Editing an antibody Fv against prefoldin subunit 6

The target is prefoldin subunit 6 from the grass family, Poaceae, and the sequence used may be just one domain. The site is an almost entirely helical surface, drawn from two stretches of the chain, where aliphatic side chains lie among lysines and other polar residues.

Target sequence: MATAAAGLAPAKEVVEKKVELLKEIRAHEVAIAELDNLNPSRAVYQKAGNIFFRKSVKSVITTEQKQLDQAKARLSKLNQA

Starting Fv: VH: EVQLQQSGPELVKPGASVKMSCKASGYTFTAFYMHWVKQKPGQGLEWIGYIDPEDGNTKYNEKFKGKATLTSDKSSSTAYMELSSLTSEDSAVYYCARSPSFEYWGQGTLVTVSA VL: DIVMTQSPATLSVTPGDRVSLSCRASQSIDILLHWYRQKSHESPRLLIKYADNLESGIPSRFSGSGSGSDFTLSINSVEPEDVGVYYCQNGLVPPTTFGSGTKLEIK

Backbone model:
């Protein structure tokens, strides 16, 4: 009666969703690792539209860490099929 | 700092039940699944199941259905596991671990089932 | 269920040796494979996540490789502190099963 095996499309979709989210996680991890090699008080510039905002390395690391934690939380709950 | 603090060791008799706890701190408890893992002395790791603390939804390894019951309490940021109808095969260390990739583990709760 | 097969069961080495531990999944798990080390009387510790991503705080002598169903953990120069049991884990779907482990010991 069920025409589609419950695991076929969801399993492939789950892999694709996890891999895509992992790319986001790795981008944040790389960014944090690169920023950790800089002086915490050093200025960096963050683009917002056509304007660059000056921020400290420490401030950017804090933002990247929050985004990383949020992405990990989403990945944690992708275990359902 | 993320921490998972588990309840202390349990010495219990066959046929009884035991309920252990895993108190989480340092992160948003309801945002992550909590997993449970069994390790018999000198043996490997067996995945038991998970709970979503947000809504209480659970998933169990078939081997542990009817044996383990997972619950949680949002207000205390604590996950629980109850083991029922204990036998000597249930003597093990039980860990809680936070997904994904289990980067945080509790220290383990030793359960010893002895006549 | 995805079965994780590890080999060898025990590996006896001399400090400074380069070693490789194998993990094979019964079906493809893409890169969603994690490695843990468990020292005596301790909780498991994540070493490598997603096949090749070294966890923060883990020494660079550890590395991971592979995708699909065949994975390898390498230690390029074993140190005495590396003694323990190494587990791989399916990170794709529940049950998120572990391999049976490889015990690493110093002879």
């Amino acid at each position: 009666m069920a025409t589609a095996a419950a695991g076929l499309a969801p399993a492939k979709e789950v892999v694709e969703k996890k891999v895509e989210l992992l790319k986001e996680i790795r981008a944040h991890e790389v960014a944090i690792a690169e920023l950790d090699n800089l002086n915490p008080s050093r200025a960096v510039y963050q683009k917002a539209g056509n304007i660059f905002f000056r921020k400290s390395v420490k401030s950017v690391i804090t933002t990247e860490q929050k985004q990383l934690d949020q992405a990990k939380a989403r990945l944690s709950k992708l275990n359902q099929a | 700092e993320v921490q998972l603090q588990q309840s202390g060791p349990e010495l219990v008799k066959p046929g009884a039940s035991v309920k252990m706890s895993c108190k989480a701190s340092g992160y948003t408890f309801t945002a992550f699944y909590m997993h449970w893992v069994k390790q018999k002395p000198g043996q490997g790791l067996e995945w038991i199941g998970y709970i979503d603390p947000e809504d209480g939804n659970t998933k169990y390894n078939e081997k542990f259905k009817g044996k383990a019951t997972l619950t949680s309490d949002k207000s205390s940021s604590t996950a629980y596991m109850e083991l029922s109808s204990l036998t000597s095969e249930d003597s093990a260390v039980y860990y809680c671990a936070r997904s994904p990739s289990f980067e945080y583990w509790g220290q383990g709760t030793l359960v010893t089932v002895s006549a | 269920d995805i079965v994780m097969t590890q080999s060898p069961a025990t590996l006896s080495v001399t400090p400074g040796d380069r070693v490789s531990l194998s993990c094979r999944a019964s079906q493809s798990i893409d890169i969603l494979l994690h490695w843990y080390r468990q020292k005596s009387h301790e909780s498991p510790r994540l070493l490598i996540k997603y096949a090749d991503n070294l966890e923060s705080g883990i020494p660079s002598r550890f590395s991971g490789s592979g995708s699909g169903s065949d994975f390898t953990l390498s230690i390029n120069s074993v140190e005495p502190e590396d003694v323990g049991v190494y587990y791989c884990q399916n990170g794709l779907v529940p049950p998120t099963t572990f391999g049976s482990g490889t015990k690493l010991e110093i002879k």

All structures and binding outcomes here are in silico predictions, not measurements. Numbering runs sequentially along each chain and follows no antibody scheme. Binder residues are labelled heavy or light, and unlabelled residues are the target's. The parent is the best design so far.

1. With light K49R + Y50F, predicted affinity is higher than that of the starting design. Light Arg49, in the framework, keeps the lysine's salt bridge to Glu29, though it sits near the positive Arg26. In CDR-L2, light Phe50 retains the tyrosine's packing on Leu22 and Leu75 and adds Lys18. Light Ile31 gains Val19, while light Asp52 loses its salt bridge to Arg26 and light Leu92 leaves Val15. A ring without a hydroxyl may suit the leucine patch, but neither edit is tested alone. Both carry forward.

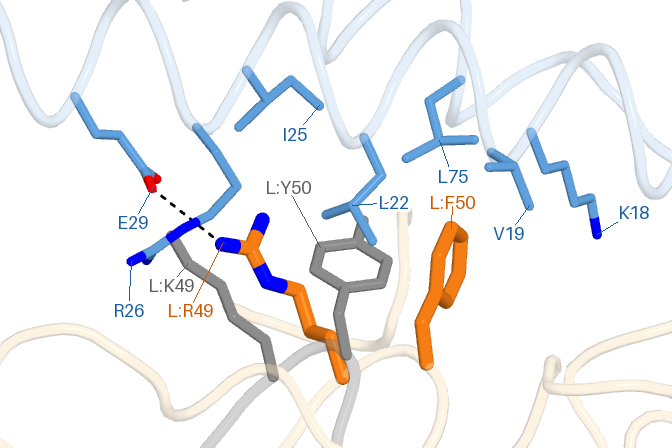
Light K49R + Y50F near Lys18, Leu22, Arg26, Glu29 and Leu75, with old side chains gray, new ones orange and target residues blue. Throughout, dashed lines are the polar contacts of just the one model drawn; the text goes by what most predictions agree on, which may be fewer bonds.

2. Heavy S99Y + light I31M + light R49Y hurts binding in the model, and the parent stays. Heavy Tyr99, in CDR-H3, adds packing on Asn79 and now hydrogen-bonds to Ser76 through its backbone. Light Met31 only grazes the Val19 that isoleucine rested on. Light Tyr49 reaches Leu22 but cannot form the Glu29 salt bridge, so the new packing may not repay what is lost.

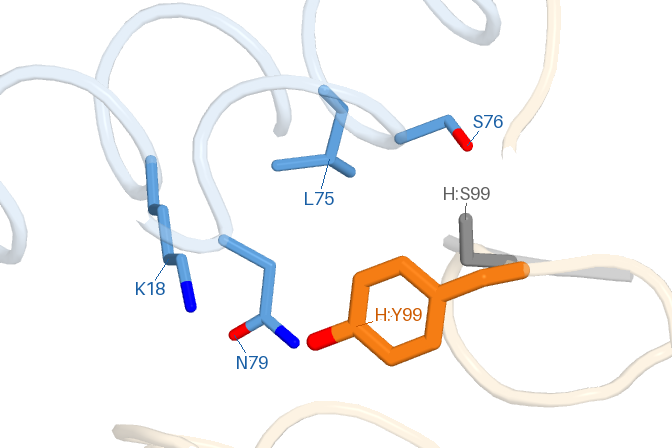
Heavy S99Y with Leu75, Ser76 and Asn79.

3. Swap in heavy S99A + P100A and the Fv is predicted to bind far more weakly, so the edits are dropped. No reliable pose emerges. In the parent, heavy Ser99 hydrogen-bonds to Ser76 and heavy Pro100 lies against Lys72, Leu75 and Ser76. The alanines remove a hydroxyl and a rigid ring, both of which may help seat CDR-H3.

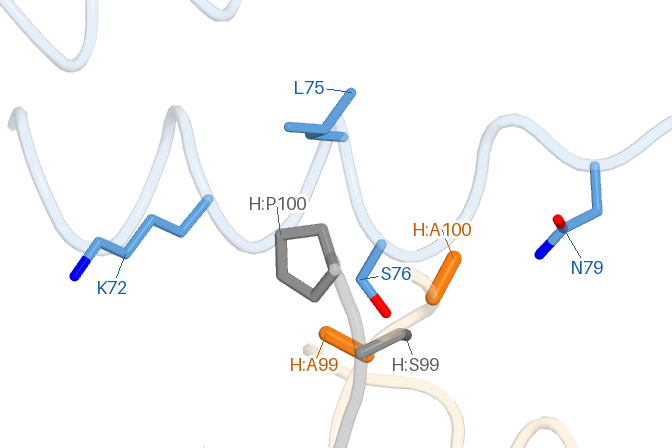
Heavy S99A + P100A, overlaid on the parent's pose, with Lys72, Leu75, Ser76 and Asn79.

4. Predicted binding after heavy D52L + heavy K59Y + light L32Y deteriorates sharply, and the parent stands. The model cannot place this variant with confidence. Leucine cannot replace the salt bridge from heavy Asp52 to Lys77, and tyrosine may be too bulky where light Leu32 meets Val15 and Lys18. Heavy Lys59 has no stable contact to lose.

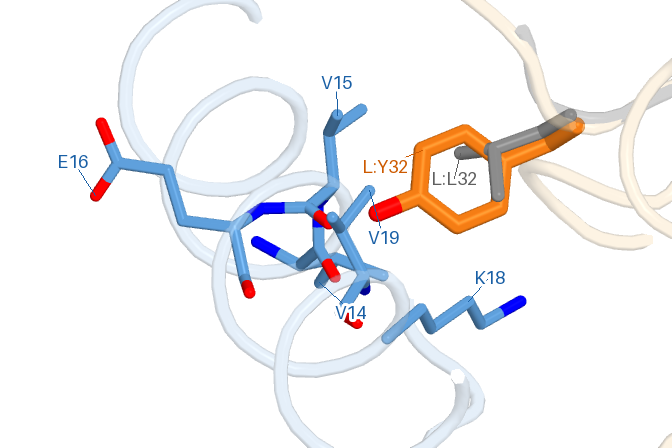
Light L32Y, overlaid on the parent's pose, with Val15, Lys18 and Val19.

5. The computed verdict on heavy A31Y + heavy P100E + light R49E is greatly reduced binding, and none is kept. The binding geometry is uncertain. Heavy Ala31 only brushes Ala73 and Lys77 in the parent, so the glutamates look the likelier causes. One replaces a proline that packs on Leu75, and the other puts a negative charge where light Arg49 pairs with Glu29.

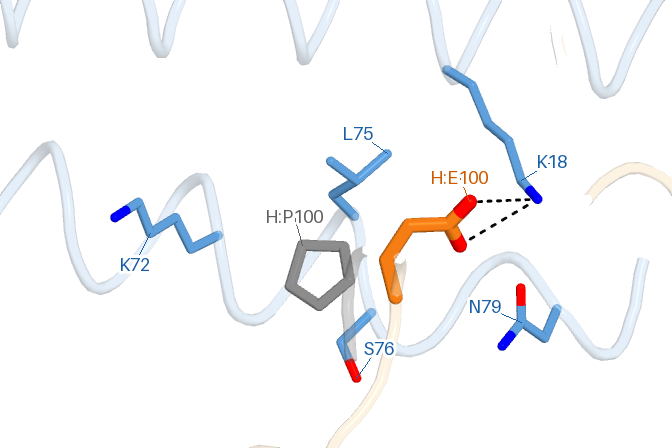
Heavy P100E with Lys72, Leu75 and Ser76.

6. For light N53S + G91D, predicted affinity is higher than the parent's. Light Ser53 trades the asparagine's packing on Leu22 for a hydrogen bond to Arg26. In CDR-L3, light Asp91 keeps the glycine's backbone hydrogen bond to Lys18 and adds a salt bridge to it. The two new polar contacts plausibly outweigh the loss of light Leu92's backbone bond to Lys18 and the approach of light Arg49 to Lys72. Both edits join the parent.

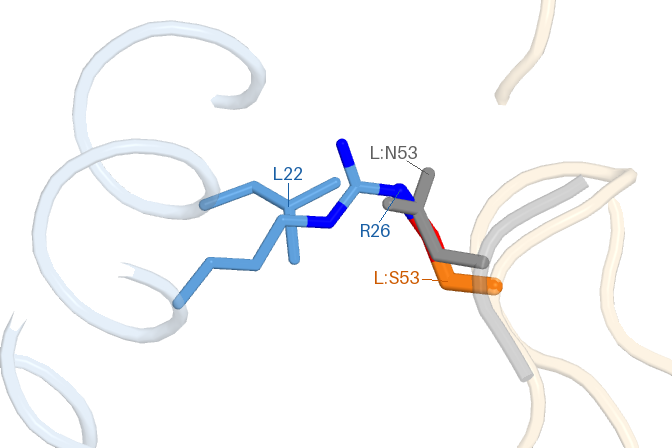
Light N53S with Leu22 and Arg26.

7. Heavy A31Y + light D30Y neither helps nor hurts modelled binding appreciably, so the parent is retained. Heavy Tyr31 skims Ala73 and Lys77 as alanine does, and light Tyr30 rests on Val15 as aspartate does. The rings find no new partners. This tolerance also suggests that heavy A31Y is not the main cause of the loss in trial 5.

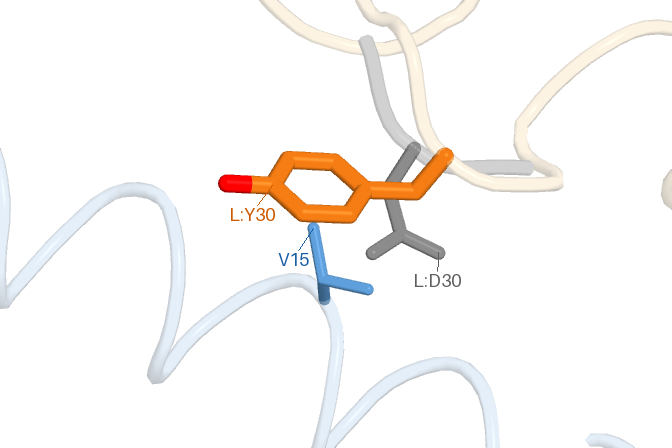
Light D30Y with Val15.

8. Put in heavy F32Y + Y33H + P100I and the expected result is a weaker binder, which is set aside. In CDR-H1, heavy Tyr32 keeps its packing on Lys72, Ala73 and Ser76 and adds a hydrogen bond to the Asp69 backbone. Heavy His33 adds one to Gln80, heavy Ile100 matches the proline's contacts, and heavy Glu54 gains a salt bridge to Lys77. Heavy Ser99 does lose its bond to the Ser76 backbone, but the contacts do not readily explain the decline.

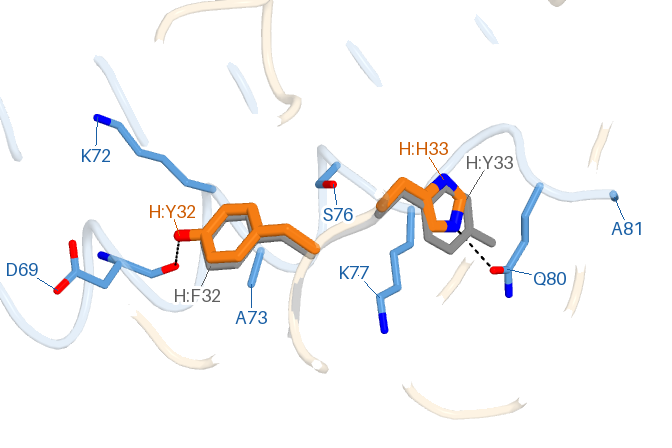
Heavy F32Y + Y33H with Asp69, Lys72, Ala73, Ser76, Lys77 and Gln80.

9. After light R49K + F50Y + D91G, predicted binding falls steeply, and the parent is unchanged. These edits restore three starting residues. Light Lys49 still pairs with Glu29, but light Tyr50 gives up packing on Lys18 and light Gly91 gives up the salt bridge to it. Light Ile31 also leaves Val19. Light Leu92 regains Val15 and its backbone bond to Lys18, apparently too little to compensate. The result supports the three earlier edits as a group.

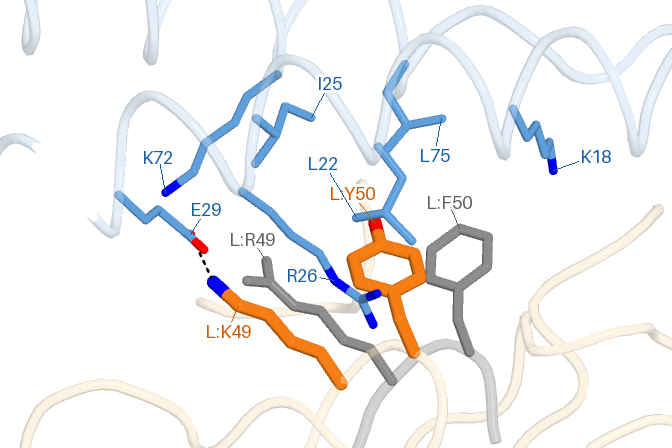
Light R49K + F50Y with Lys18, Leu22, Glu29, Lys72 and Leu75.

10. The verdict on heavy Y33W + E54L is reduced predicted binding, and the pair is discarded. Heavy Trp33 keeps the backbone bond to Ser76 and the packing on Lys77, but exchanges Gln80 for Leu78 and Asn79. Heavy Leu54, like the glutamate, hardly reaches Lys77, and heavy Asp52 stops packing on it. The larger ring or the missing negative charge may disturb the fit around this lysine.

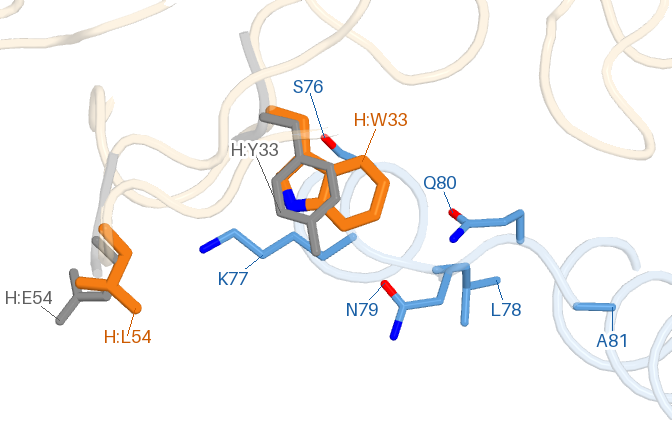
Heavy Y33W + E54L with Ser76, Lys77, Leu78, Asn79 and Gln80.

11. With heavy A31V + F32N + Y50H, computed affinity is lower, so the parent holds. Heavy Val31 makes firmer contact with Ala73, but heavy Asn32 keeps only Ser76 from the phenylalanine's spread across Lys72, Ala73 and Ser76. In CDR-H2, heavy His50 loses the tyrosine's packing on Gln80. Reduced aromatic coverage of the helix is a reasonable explanation.

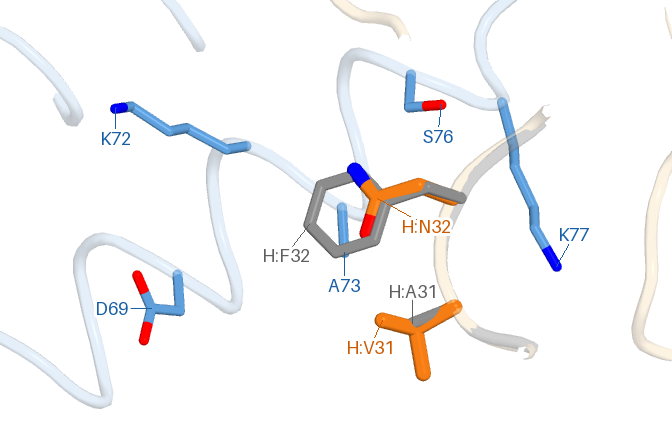
Heavy A31V + F32N with Lys72, Ala73, Ser76 and Lys77.

12. Heavy Y50L + D52T hurts predicted binding and is not carried forward. Heavy Leu50 leaves Gln80 and only brushes Asn79. Heavy Thr52, being neutral, forfeits the salt bridge to Lys77 and finds no lasting contact. Hydrogen bonds from heavy Thr30 to Lys77 and from heavy Ser99 to the Ser76 backbone also disappear, suggesting a wider loosening of the heavy chain's hold.

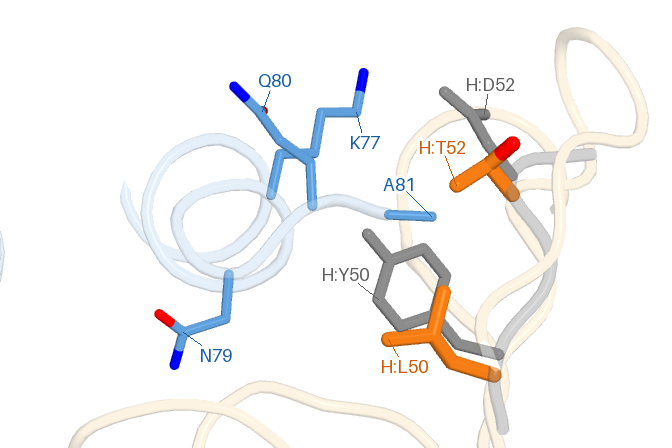
Heavy Y50L + D52T with Lys77, Asn79 and Gln80.

13. Introduce light D91L + P94V and the model gives a much weaker binder, leaving the parent in place. No dependable pose is found. Leucine removes the charge that pairs light Asp91 with Lys18. Valine replaces light Pro94, which touches Gln80 in the parent and may help shape CDR-L3. Either could contribute.

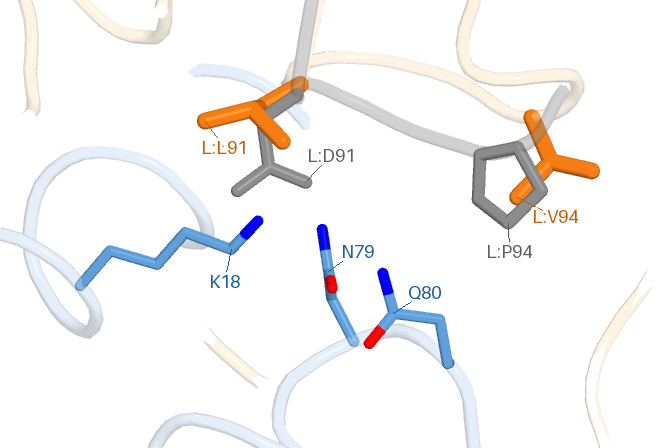
Light D91L + P94V, overlaid on the parent's pose, with Lys18, Asn79 and Gln80.

14. Predicted binding after heavy Y33I + light S53I + light L92V improves. Heavy Ile33 preserves the backbone bond to Ser76 and the packing on Lys77 and Gln80, so these contacts need no ring. Light Ile53 replaces a hydrogen bond to Arg26 with packing on Leu22 and Arg26. Light Val92 settles on Val15 and bonds to Lys18 through its backbone, where leucine made only glancing contacts.

Elsewhere, heavy Glu54 gains a salt bridge to Lys77, light Val93 meets Val14, and light Arg49 has Arg26 as its positive neighbour in place of Lys72. Heavy Ser99 loses its bond to the Ser76 backbone, as in trial 8, so that bond seems dispensable. Closer aliphatic packing may explain the gain, and all three edits enter the parent.

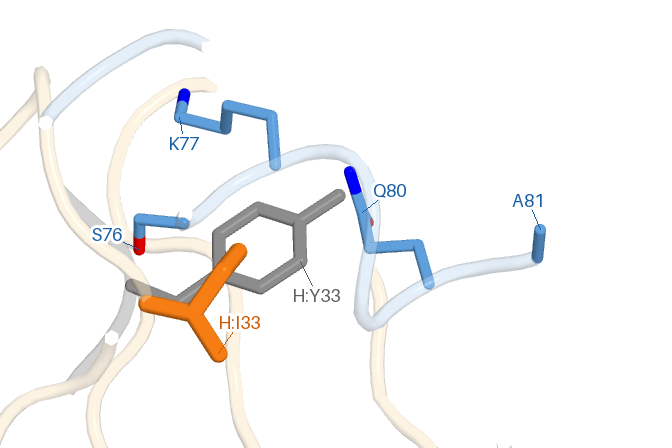
Heavy Y33I with Ser76, Lys77 and Gln80.

15. The model's verdict on light L32M + F50I + V93F is reduced binding, and the parent stays. Light Met32 keeps Lys18 but loses Val15. Light Ile50 keeps Leu22 but does not reach across to Leu75 as the ring does. Light Phe93 contacts Ala11 instead of Val14 and Ala81. Light Ile31 and Ile53 also lose Val19 and Leu22, respectively, so thinner hydrophobic packing is the probable cost.

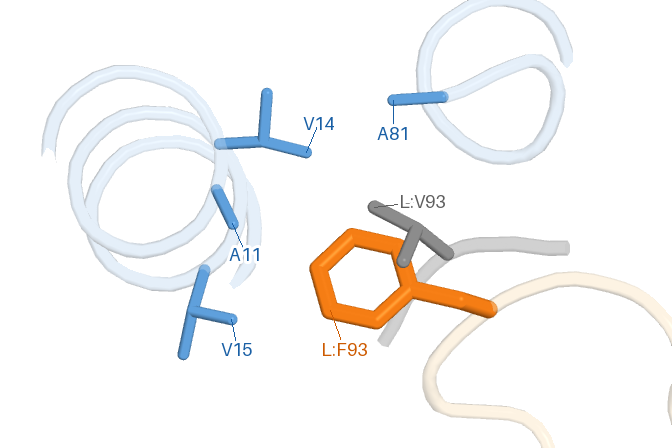
Light V93F with Ala11, Val14, Val15 and Ala81.

16. For heavy F32D + light I53E, predicted affinity is far lower, and both are rejected. The model settles on no convincing pose. Acids might seem suited to nearby Lys72 and Arg26, but the parent's side chains pack on those residues and on Ala73 and Leu22. Light position 53 has accommodated neutral polar residues, so charge there or the loss of the heavy Phe32 ring may be the difficulty.

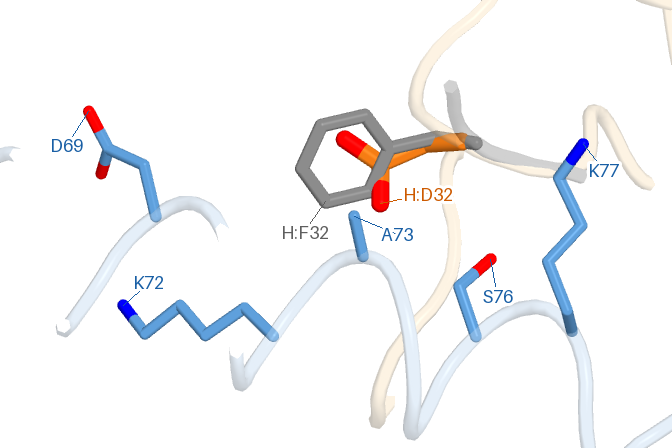
Heavy F32D, overlaid on the parent's pose, with Asp69, Lys72, Ala73 and Ser76.

17. Light L32Y + D91F badly hurts modelled binding and is dropped. The pose is again uncertain. Two rings replace residues that both contact Lys18, removing the salt bridge and perhaps crowding the site. This echoes trials 4 and 13, although neither position is ever edited alone.

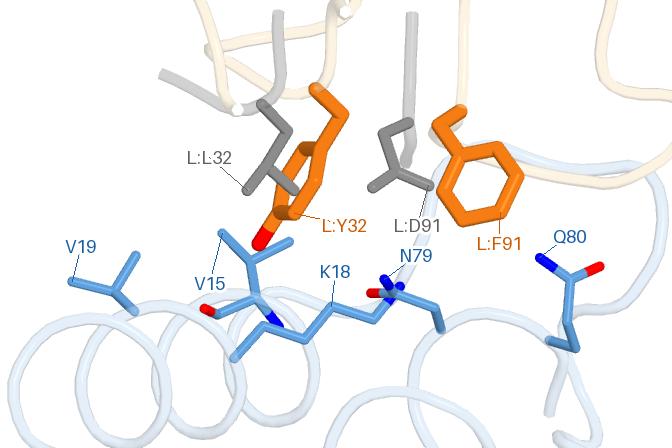
Light L32Y + D91F with Val15, Lys18 and Val19.

The best design is the one from trial 14, carrying heavy Y33I and light K49R + Y50F + N53I + G91D + L92V. It is predicted to bind far better than the start, with moderate confidence in the modelled interface.

Final Fv: VH: EVQLQQSGPELVKPGASVKMSCKASGYTFTAFIMHWVKQKPGQGLEWIGYIDPEDGNTKYNEKFKGKATLTSDKSSSTAYMELSSLTSEDSAVYYCARSPSFEYWGQGTLVTVSA VL: DIVMTQSPATLSVTPGDRVSLSCRASQSIDILLHWYRQKSHESPRLLIRFADILESGIPSRFSGSGSGSDFTLSINSVEPEDVGVYYCQNDVVPPTTFGSGTKLEIK

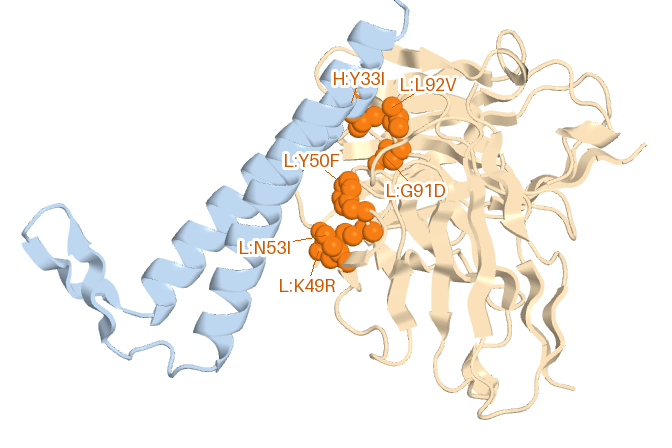
The final complex, with the target pale blue, the binder pale orange and side chains that differ from the start as orange spheres.

The predictions favor hydrophobic packing on the helices, together with well-placed charge pairs, though grouped edits leave each residue's share uncertain. Light Asp91 pairs with Lys18, heavy Asp52 and Glu54 with Lys77, heavy Glu103 with Lys72, and light Arg49 with Glu29. Aromatic rings suit heavy 32 over Lys72, Ala73 and Ser76, heavy 50 at Gln80, and light 50 across Leu22 and Leu75. Branched aliphatic residues suit heavy 33 and light 31, 32, 53, 92 and 93, while heavy Ser99 and Pro100 are best kept against Ser76.

The same predictions argue against removing the charges at heavy 52, light 49 or light 91, putting acids at the packing positions heavy 32, heavy 100 or light 53, and adding rings at light 32 or 91. Extra bulk at heavy 31 and light 30 appears tolerated but brings no predicted gain.